# Shaping a minibinder for a winged helix-turn-helix regulator

A lone histidine stands out in the largely helical site considered here, on a winged helix-turn-helix transcriptional regulator from an Acidobacteriota bacterium. The binder is a 63-residue minibinder. Every structure and binding outcome below is computed, and none is measured.

Target sequence: MTLTRLARAVQTHKAIAHPVRLRMLLMLRESPLCGCQIGAVVKLAASTISEHLSELKKAGLVVEKKEGRWVEYSLVDDTATETLLAAISPGFERDATVRADAILVKALKRVPLEELCSVDLDLTQLERPAVATALERAERLLTER

Starting binder sequence: DDDEELLLFYYVFLAESGLPEVARRMSERRATAEQAREVFSHAEDGDREAAERALREQGFPLN

This is the structural model for those sequences.
């Protein structure tokens, strides 16, 4: 039996209508990311990140791939996922949290994973000026709300 | 905010119901929940042309 359009929309909405999961989808739209990169941006423990990513995988929106000792996450590469995110992302591009996430993702992509994943969510331990600047910019965006 | 979650649902429905460009345009132009609800109601009734017309009349043409 095929789900109705409304029922399917409800199911998709349930998977993405969570602040952390929506942020993850929007970050992954920019680039595939490893769990520690995602965790560092949203400031959540690895187990919580894994639970959210599992929900997105069950919904068919995210896939994982083992890259050495780390797991890399990316959006499912199909038209439906691309169409959905293209339709919803413009409404969030000025959101302070989404903008702060993007700033941090950009800075963290320049950090080798072995170095980043060793600091356990404390990005100040990286001693990298670009990361410190990104953290300050992100914090400023968020505190203006 | 409350309107952002409601808008997200409307955009999901439109995108999955074959009207992704309508959802994209409303998202780009930051349609209000009331504007999006009007477009959503036509899409829910299956009237694609009425949904597109409502979008144009609100100032959100697809092009």
């Amino acid at each position: 039996m095929t789900l109705t359009r409304l029922a399917r929309a409800v199911q998709t909405h349930k998977a993405i209508a969570h602040p952390v999961r929506l942020r993850m989808l929007l970050m992954l739209r920019e680039s595939p990311l490893c769990g520690c990169q995602i965790g560092a941006v949203v400031k959540l423990a690895a187990s919580t990140i894994s639970e959210h990513l599992s929900e997105l995988k069950k919904a068919g929106l995210v896939v994982e791939k083992k890259e050495g000792r780390w797991v890399e996450y990316s959006l499912v590469d199909d038209t439906a996922t691309e169409t959905l995110l293209a339709a919803i992302s413009p409404g969030f591009e000025r959101d302070a949290t989404v903008r702060a996430d993007a700033i941090l993702v950009k800075a963290l992509k320049r950090v080798p994973l072995e170095e980043l994943c060793s600091v356990d969510l404390d990005l100040t331990q990286l001693e990298r000026p670009a990361v410190a600047t990104a953290l300050e910019r992100a914090e400023r965006l968020l505190t203006e709300r | 905010d409350d309107d952002e979650e409601l808008l997200l649902f409307y955009y999901v429905f439109l995108a999955e119901s074959g009207l992704p460009e309508v959802a994209r345009r409303m998202s780009e132009r930051r349609a209000t929940a009331e504007q999006a609800r009007e477009v959503f109601s036509h899409a829910e009734d299956g009237d694609r042309e009425a949904a597109e017309r409502a979008l144009r009349e609100q100032g959100f043409p697809l092009n």

Each round alters the working design, meaning the best so far, and is compared with it. The first working design is the starting binder, which has no reliable predicted placement on the target.

## Round 1

Is the Glu44→Leu variant worse at binding than the working design?

Result: No, it is predicted to be far better. The binder now takes a definite position, with Leu44, in its third helix, against target Thr2. Either the new nonpolar surface or the loss of a negative charge could be responsible. The change is carried forward.

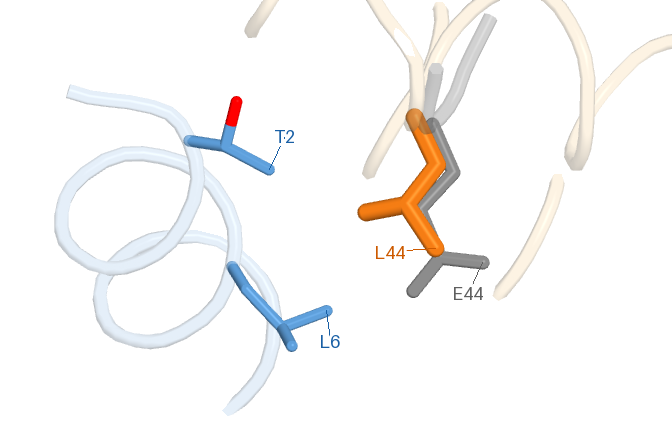
Glu44→Leu, with the old side chain in gray, the new one in orange, and target Thr2 and Leu6 in blue. The close-ups each come from a single predicted structure, whose polar contacts are dashed; the discussion ignores those that don't recur across predictions.

## Round 2

What happens to affinity when Phe9→Leu is introduced?

Result: Predicted affinity falls sharply. Phe9, in the binder's first helix, lies against target Leu6, Ala9, Val10 and His13. With leucine, no dependable complex emerges. Leucine is still hydrophobic, so the size or flat shape of the ring probably matters. Phe9 stays.

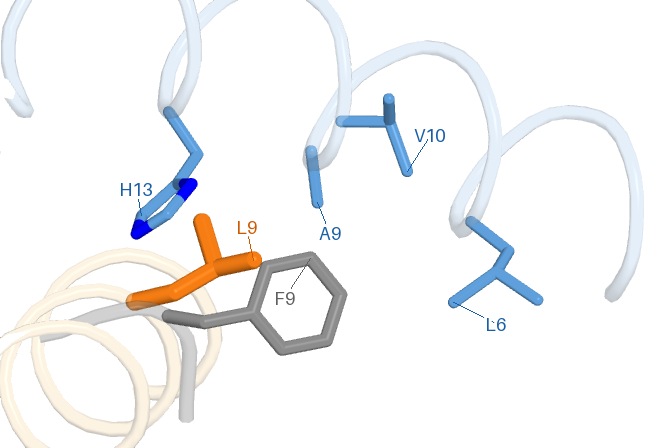
Phe9→Leu overlaid on the earlier pose, with target Leu6, Ala9, Val10 and His13.

## Round 3

Is Glu28→Asp better, worse or the same for binding?

Result: Far worse, in the prediction. Glu28, in the binder's second helix, rests on target Pro90, while the aspartate variant cannot be placed with confidence. Aspartate keeps the charge but is one carbon shorter, so lost reach or its weaker preference for helices may be the cause.

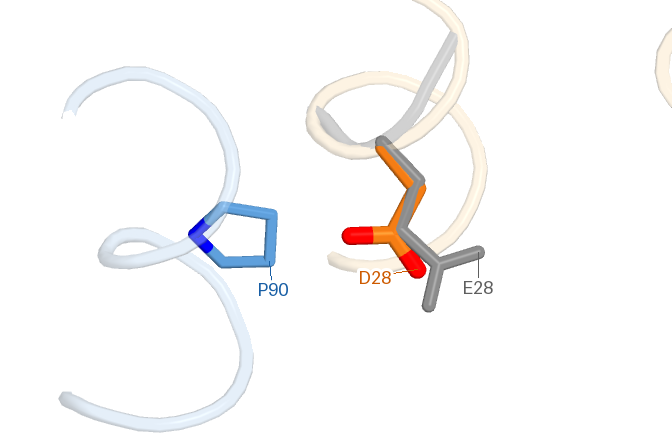
Glu28→Asp overlaid on the earlier pose, with target Pro90.

## Round 4

With Phe9→Ser and Pro20→Leu, does the binder become less sticky toward the target?

Result: Yes, much less sticky, as modelled. Its position becomes uncertain. Small, polar serine is unlikely to cover the patch beneath Phe9, and leucine replaces a rigid second-helix proline that touches target Thr83. Their effects cannot be separated, and neither is kept.

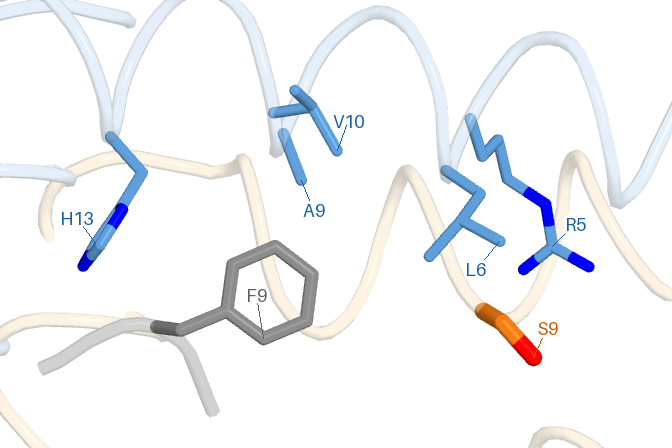
Phe9→Ser overlaid on the earlier pose, with target Arg5, Leu6, Ala9, Val10 and His13.

## Round 5

What happens to binding if we go with Glu16→Gln?

Result: Predicted binding improves. In the binder's first helix, Glu16 forms a salt bridge with target Arg8 and hydrogen bonds with target Thr12 and the Ala9 backbone. Glutamine keeps those hydrogen bonds and simply leans on Arg8. Its amide can donate a hydrogen to a backbone carbonyl, as charged glutamate cannot, which may outweigh the lost salt bridge. Gln16 joins the working design.

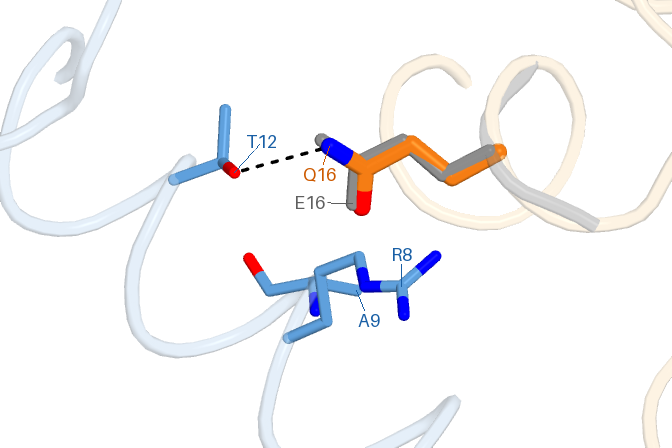
Glu16→Gln, with target Arg8, Ala9 and Thr12.

## Round 6

Do Leu8→Phe and Pro20→Ala together impair binding?

Result: Yes, predicted binding is severely impaired. Leu8, in the binder's first helix, nestles among target His13, Ile16, Ala17 and Ile88, and Pro20 meets target Thr83. The variant has no convincing bound position. A ring may crowd the space that leucine fills, although the alanine could also contribute.

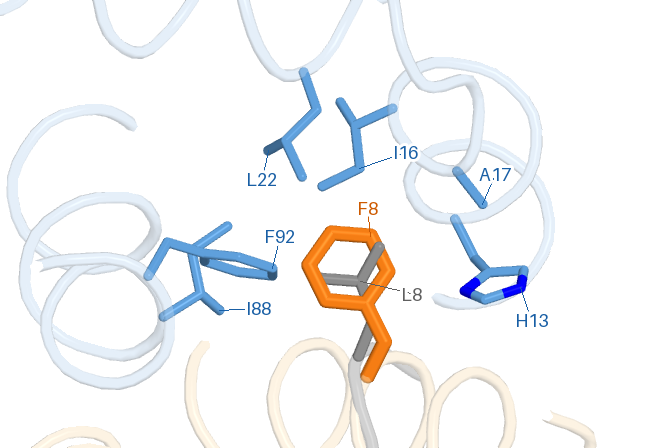
Leu8→Phe, with target His13, Ile16, Ala17, Leu22, Ile88 and Phe92.

## Round 7

Is the variant with Arg24→Tyr and Leu44→Ile worse at binding than the working design?

Result: Yes, it is computed to be far worse. In the working design, second-helix Arg24 lies along target Ala86 and Ala87, and Leu44 now meets target Met1. The variant lacks a trustworthy placement. Tyrosine brings a stiff ring and isoleucine branches next to the backbone, so either might fit poorly.

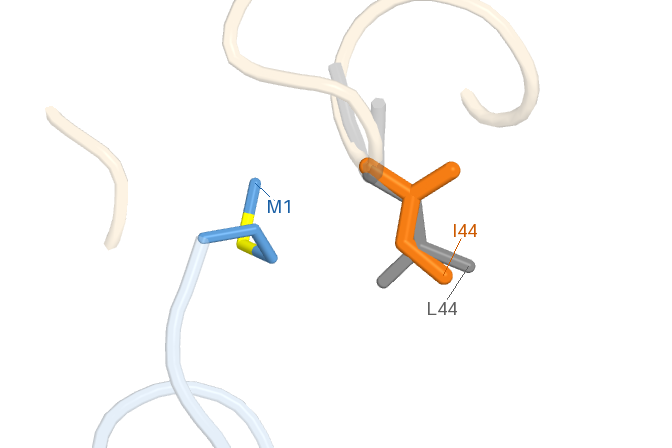
Leu44→Ile overlaid on the earlier pose, with target Met1.

## Round 8

What happens to affinity when Phe9→Ala and Arg30→Phe are introduced?

Result: Modelled affinity falls steeply, and no clear complex remains. Alanine removes the ring covering target Ala9, Val10 and His13. Phenylalanine removes the positive charge of Arg30, in a binder loop near target Arg94. Round 2 makes the lost ring a plausible cause, but this pairing isolates neither change.

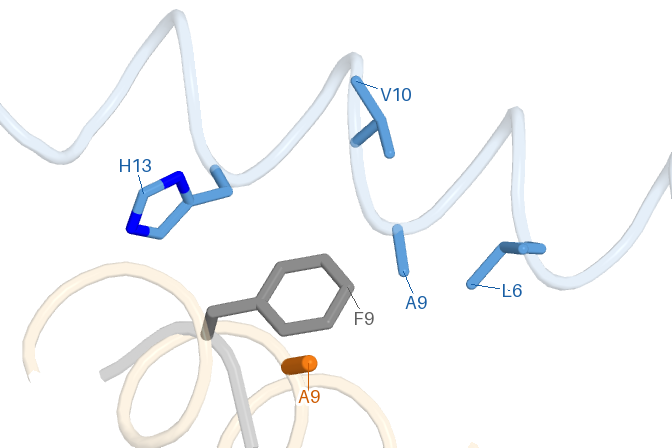
Phe9→Ala overlaid on the earlier pose, with target Leu6, Ala9, Val10 and His13.

## Round 9

Is Phe9→Trp better, worse or the same for binding?

Result: The prediction is far worse. The contacts with target Ala9, Val10 and His13 give way to an uncertain arrangement. Tryptophan is aromatic but larger. Since the smaller leucine also fares badly, this patch appears to suit phenylalanine's particular shape.

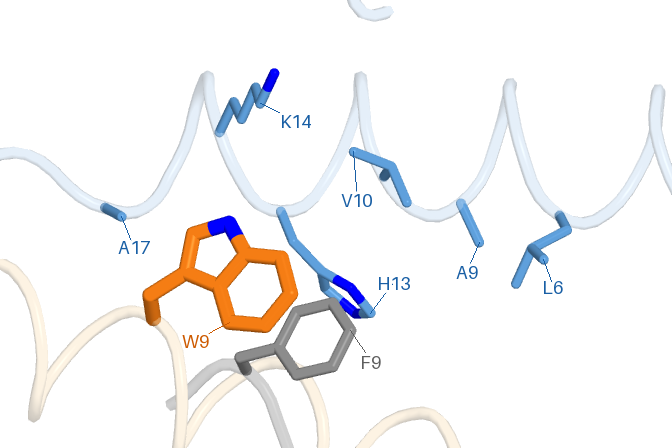
Phe9→Trp, with target Leu6, Ala9, Val10, His13, Lys14 and Ala17.

## Round 10

With Arg30→Glu, does the binder become less sticky?

Result: Yes, it is expected to be much less sticky. Binder Arg30 sits near target Arg94, so reversing its charge might seem to trade repulsion for attraction. Instead, the binder loses its defined position. The contacts do not explain this.

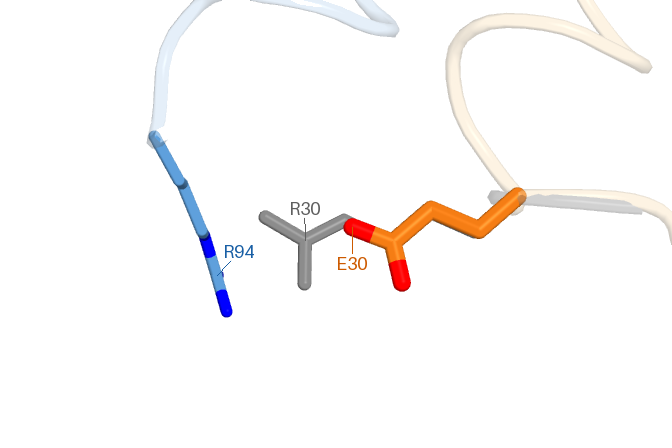
Arg30→Glu overlaid on the earlier pose, with target Arg94.

## Round 11

What happens to binding if we go with Ala43→Leu?

Result: Predicted binding gets much weaker. Ala43, in the binder's third helix, has no consistent contact with the target, and leucine only grazes target Thr2. Elsewhere, binder Leu8 gains contact with target Phe92, and binder Arg24 with target Pro90. These gains leave the decline unexplained, and show that added contact need not mean a better design.

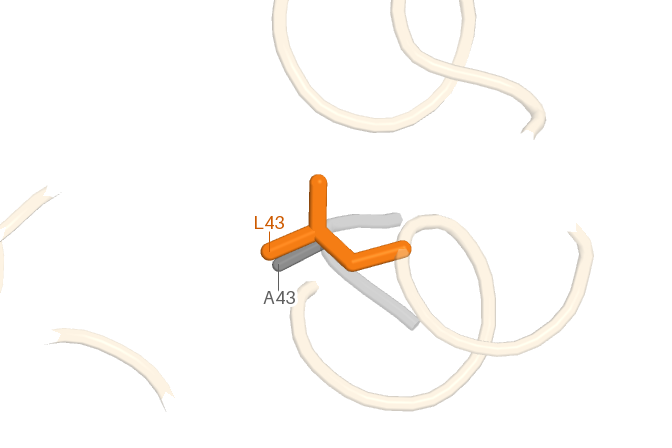
Ala43→Leu, with no target residue near enough to be drawn.

## Round 12

Does Leu44→Arg impair binding?

Result: No, predicted binding is left about intact. Leucine's contact with target Met1 is replaced by a backbone hydrogen bond to target Thr2. Because such different side chains do comparably well, the gain in round 1 may owe more to removing glutamate than to adding a hydrophobic group. The working design keeps Leu44.

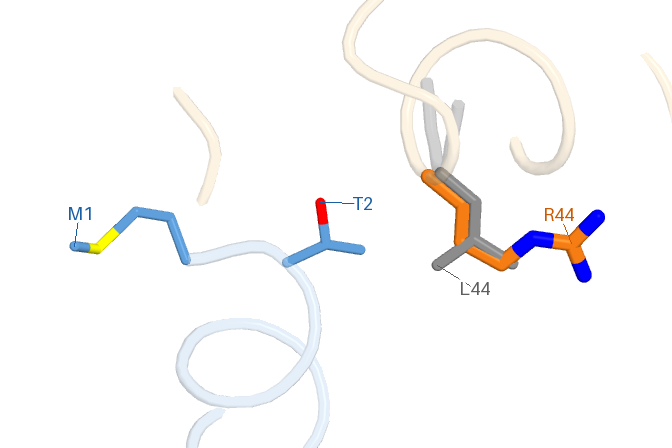
Leu44→Arg, with target Met1 and Thr2.

## Round 13

Is the Arg24→Leu variant worse at binding than the working design?

Result: Yes, far worse, as modelled. Arginine touches target Ala86 and Ala87, whereas leucine touches Thr83 and Ala86. Binder Ser27 and Glu28 both leave target Pro90, and Ser27 loses its hydrogen bond to the backbone of target Gly91.

Binder Phe9, Ser27 and Leu44 gain contacts with target Leu6, Ala87 and Thr2 respectively, apparently without compensating. Arginine may help seat the second helix, and it stays.

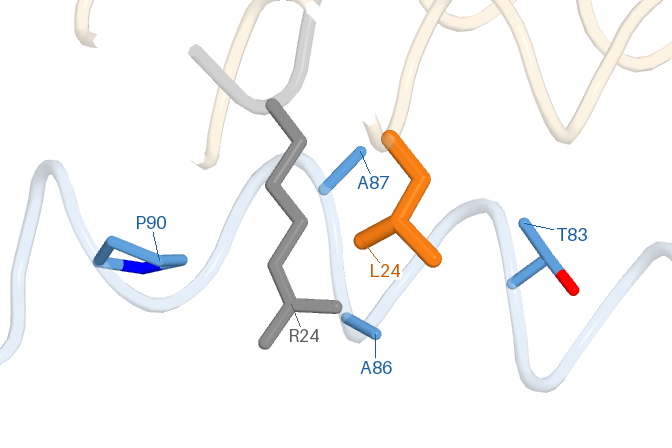
Arg24→Leu, with target Thr83, Ala86, Ala87 and Pro90.

## Round 14

What happens to affinity when Ser17→Ala is introduced?

Result: Computed affinity falls a long way. Ser17, in the binder's first helix, only brushes target Arg5, yet removing its hydroxyl leaves no reliable placement. So faint a contact does not account for the loss.

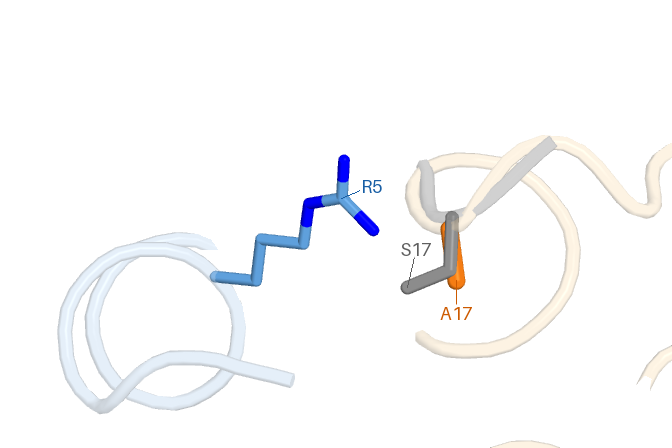
Ser17→Ala overlaid on the earlier pose, with target Arg5.

## Round 15

Is Arg30→Tyr better, worse or the same for binding?

Result: Much worse, by prediction. Tyrosine removes the like charge beside target Arg94, but the bound arrangement becomes doubtful. With both acidic and aromatic replacements faring badly, arginine may support the binder's loop in a way its target contacts do not reveal.

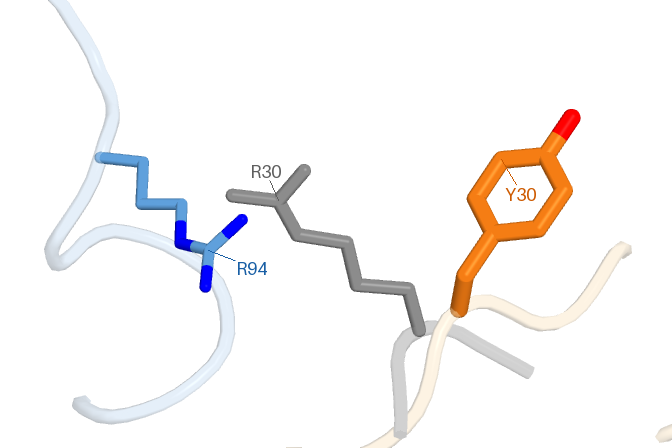
Arg30→Tyr overlaid on the earlier pose, with target Arg94.

## Round 16

With Glu28→Lys, does the binder become less sticky?

Result: No, it is predicted to be about equally sticky. Lysine still rests on target Pro90 and adds a salt bridge with target Glu93, while binder Ser27 loses contact with Pro90. Together with round 3, this suggests that length or helix preference matters more here than charge. Glu28 stays.

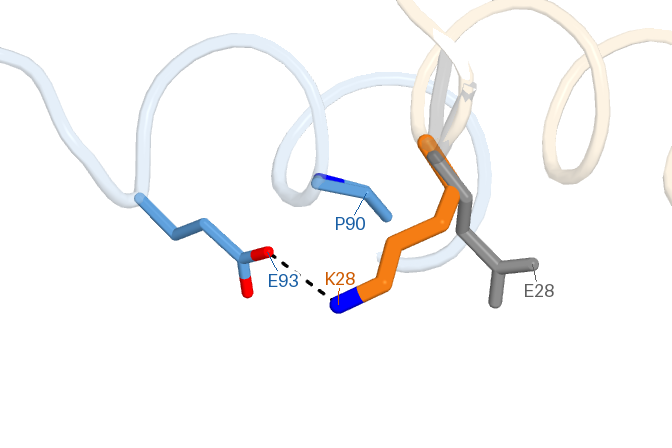
Glu28→Lys, with target Pro90 and Glu93.

## Round 17

What happens to binding if we go with Glu5→Asp and Pro20→Gly?

Result: Modelled binding improves. Glu5, in the binder's first helix, lies against target His13 and makes a backbone hydrogen bond to it. The shorter aspartate keeps that bond and exchanges the packing for a further hydrogen bond to His13.

Where Pro20 presses on target Thr83, glycine only skims Thr83 and Ala87. Binder Ala15 now reaches Thr83, while binder Arg24 loses Ala87. Better polar geometry or the room left by glycine could help, but neither change can be credited alone. Both are kept.

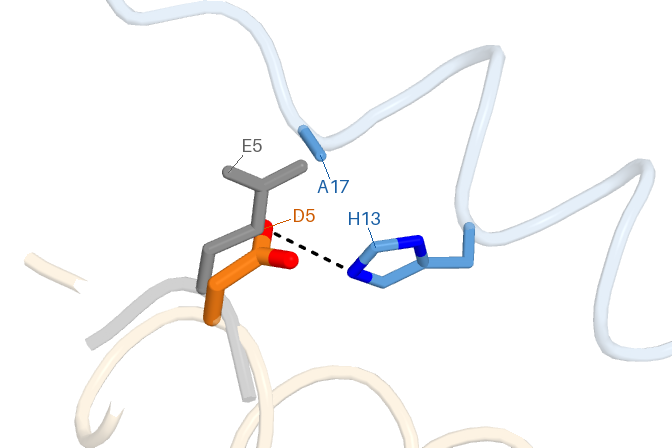
Glu5→Asp, with target His13 and Ala17.

## The best design

The best design carries Glu5→Asp, Glu16→Gln, Pro20→Gly and Glu44→Leu. It is predicted to bind far better than the start, with a confidently modelled interface.

Final sequence: DDDEDLLLFYYVFLAQSGLGEVARRMSERRATAEQAREVFSHALDGDREAAERALREQGFPLN

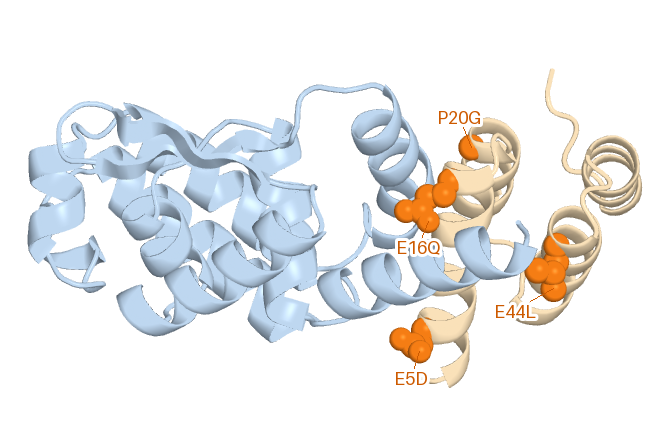
The whole final complex, with the target in pale blue, the binder in pale orange and side chains that differ from the start as orange spheres.

## What this target wants from a binder

The predictions favor a first helix with a closely fitted nonpolar face. Binder Leu8, Phe9, Val12, Phe13 and Ala15 cover target residues between Arg5 and Ala17, along with Thr83, Leu84 and Ile88. Position 9 prefers phenylalanine to both leucine and tryptophan. Polar residues flank this face: neutral glutamine is favored over glutamate at 16, and Asp5, tested only alongside Gly20, hydrogen bonds to target His13.

On the binder's second helix, the predictions favor arginine at 24 and a long side chain of either charge at 28, against target Pro90. Between them, Ser27 hydrogen bonds to the target backbone at Ala87 and Gly91. At binder position 44, near the target's amino terminus, leucine or arginine serves.

The predictions argue against glutamate at 44, aspartate at 28, and leucine at 24 or 43. They also favor keeping binder Ser17 and Arg30, even though one scarcely meets the target and the other sits beside a like charge.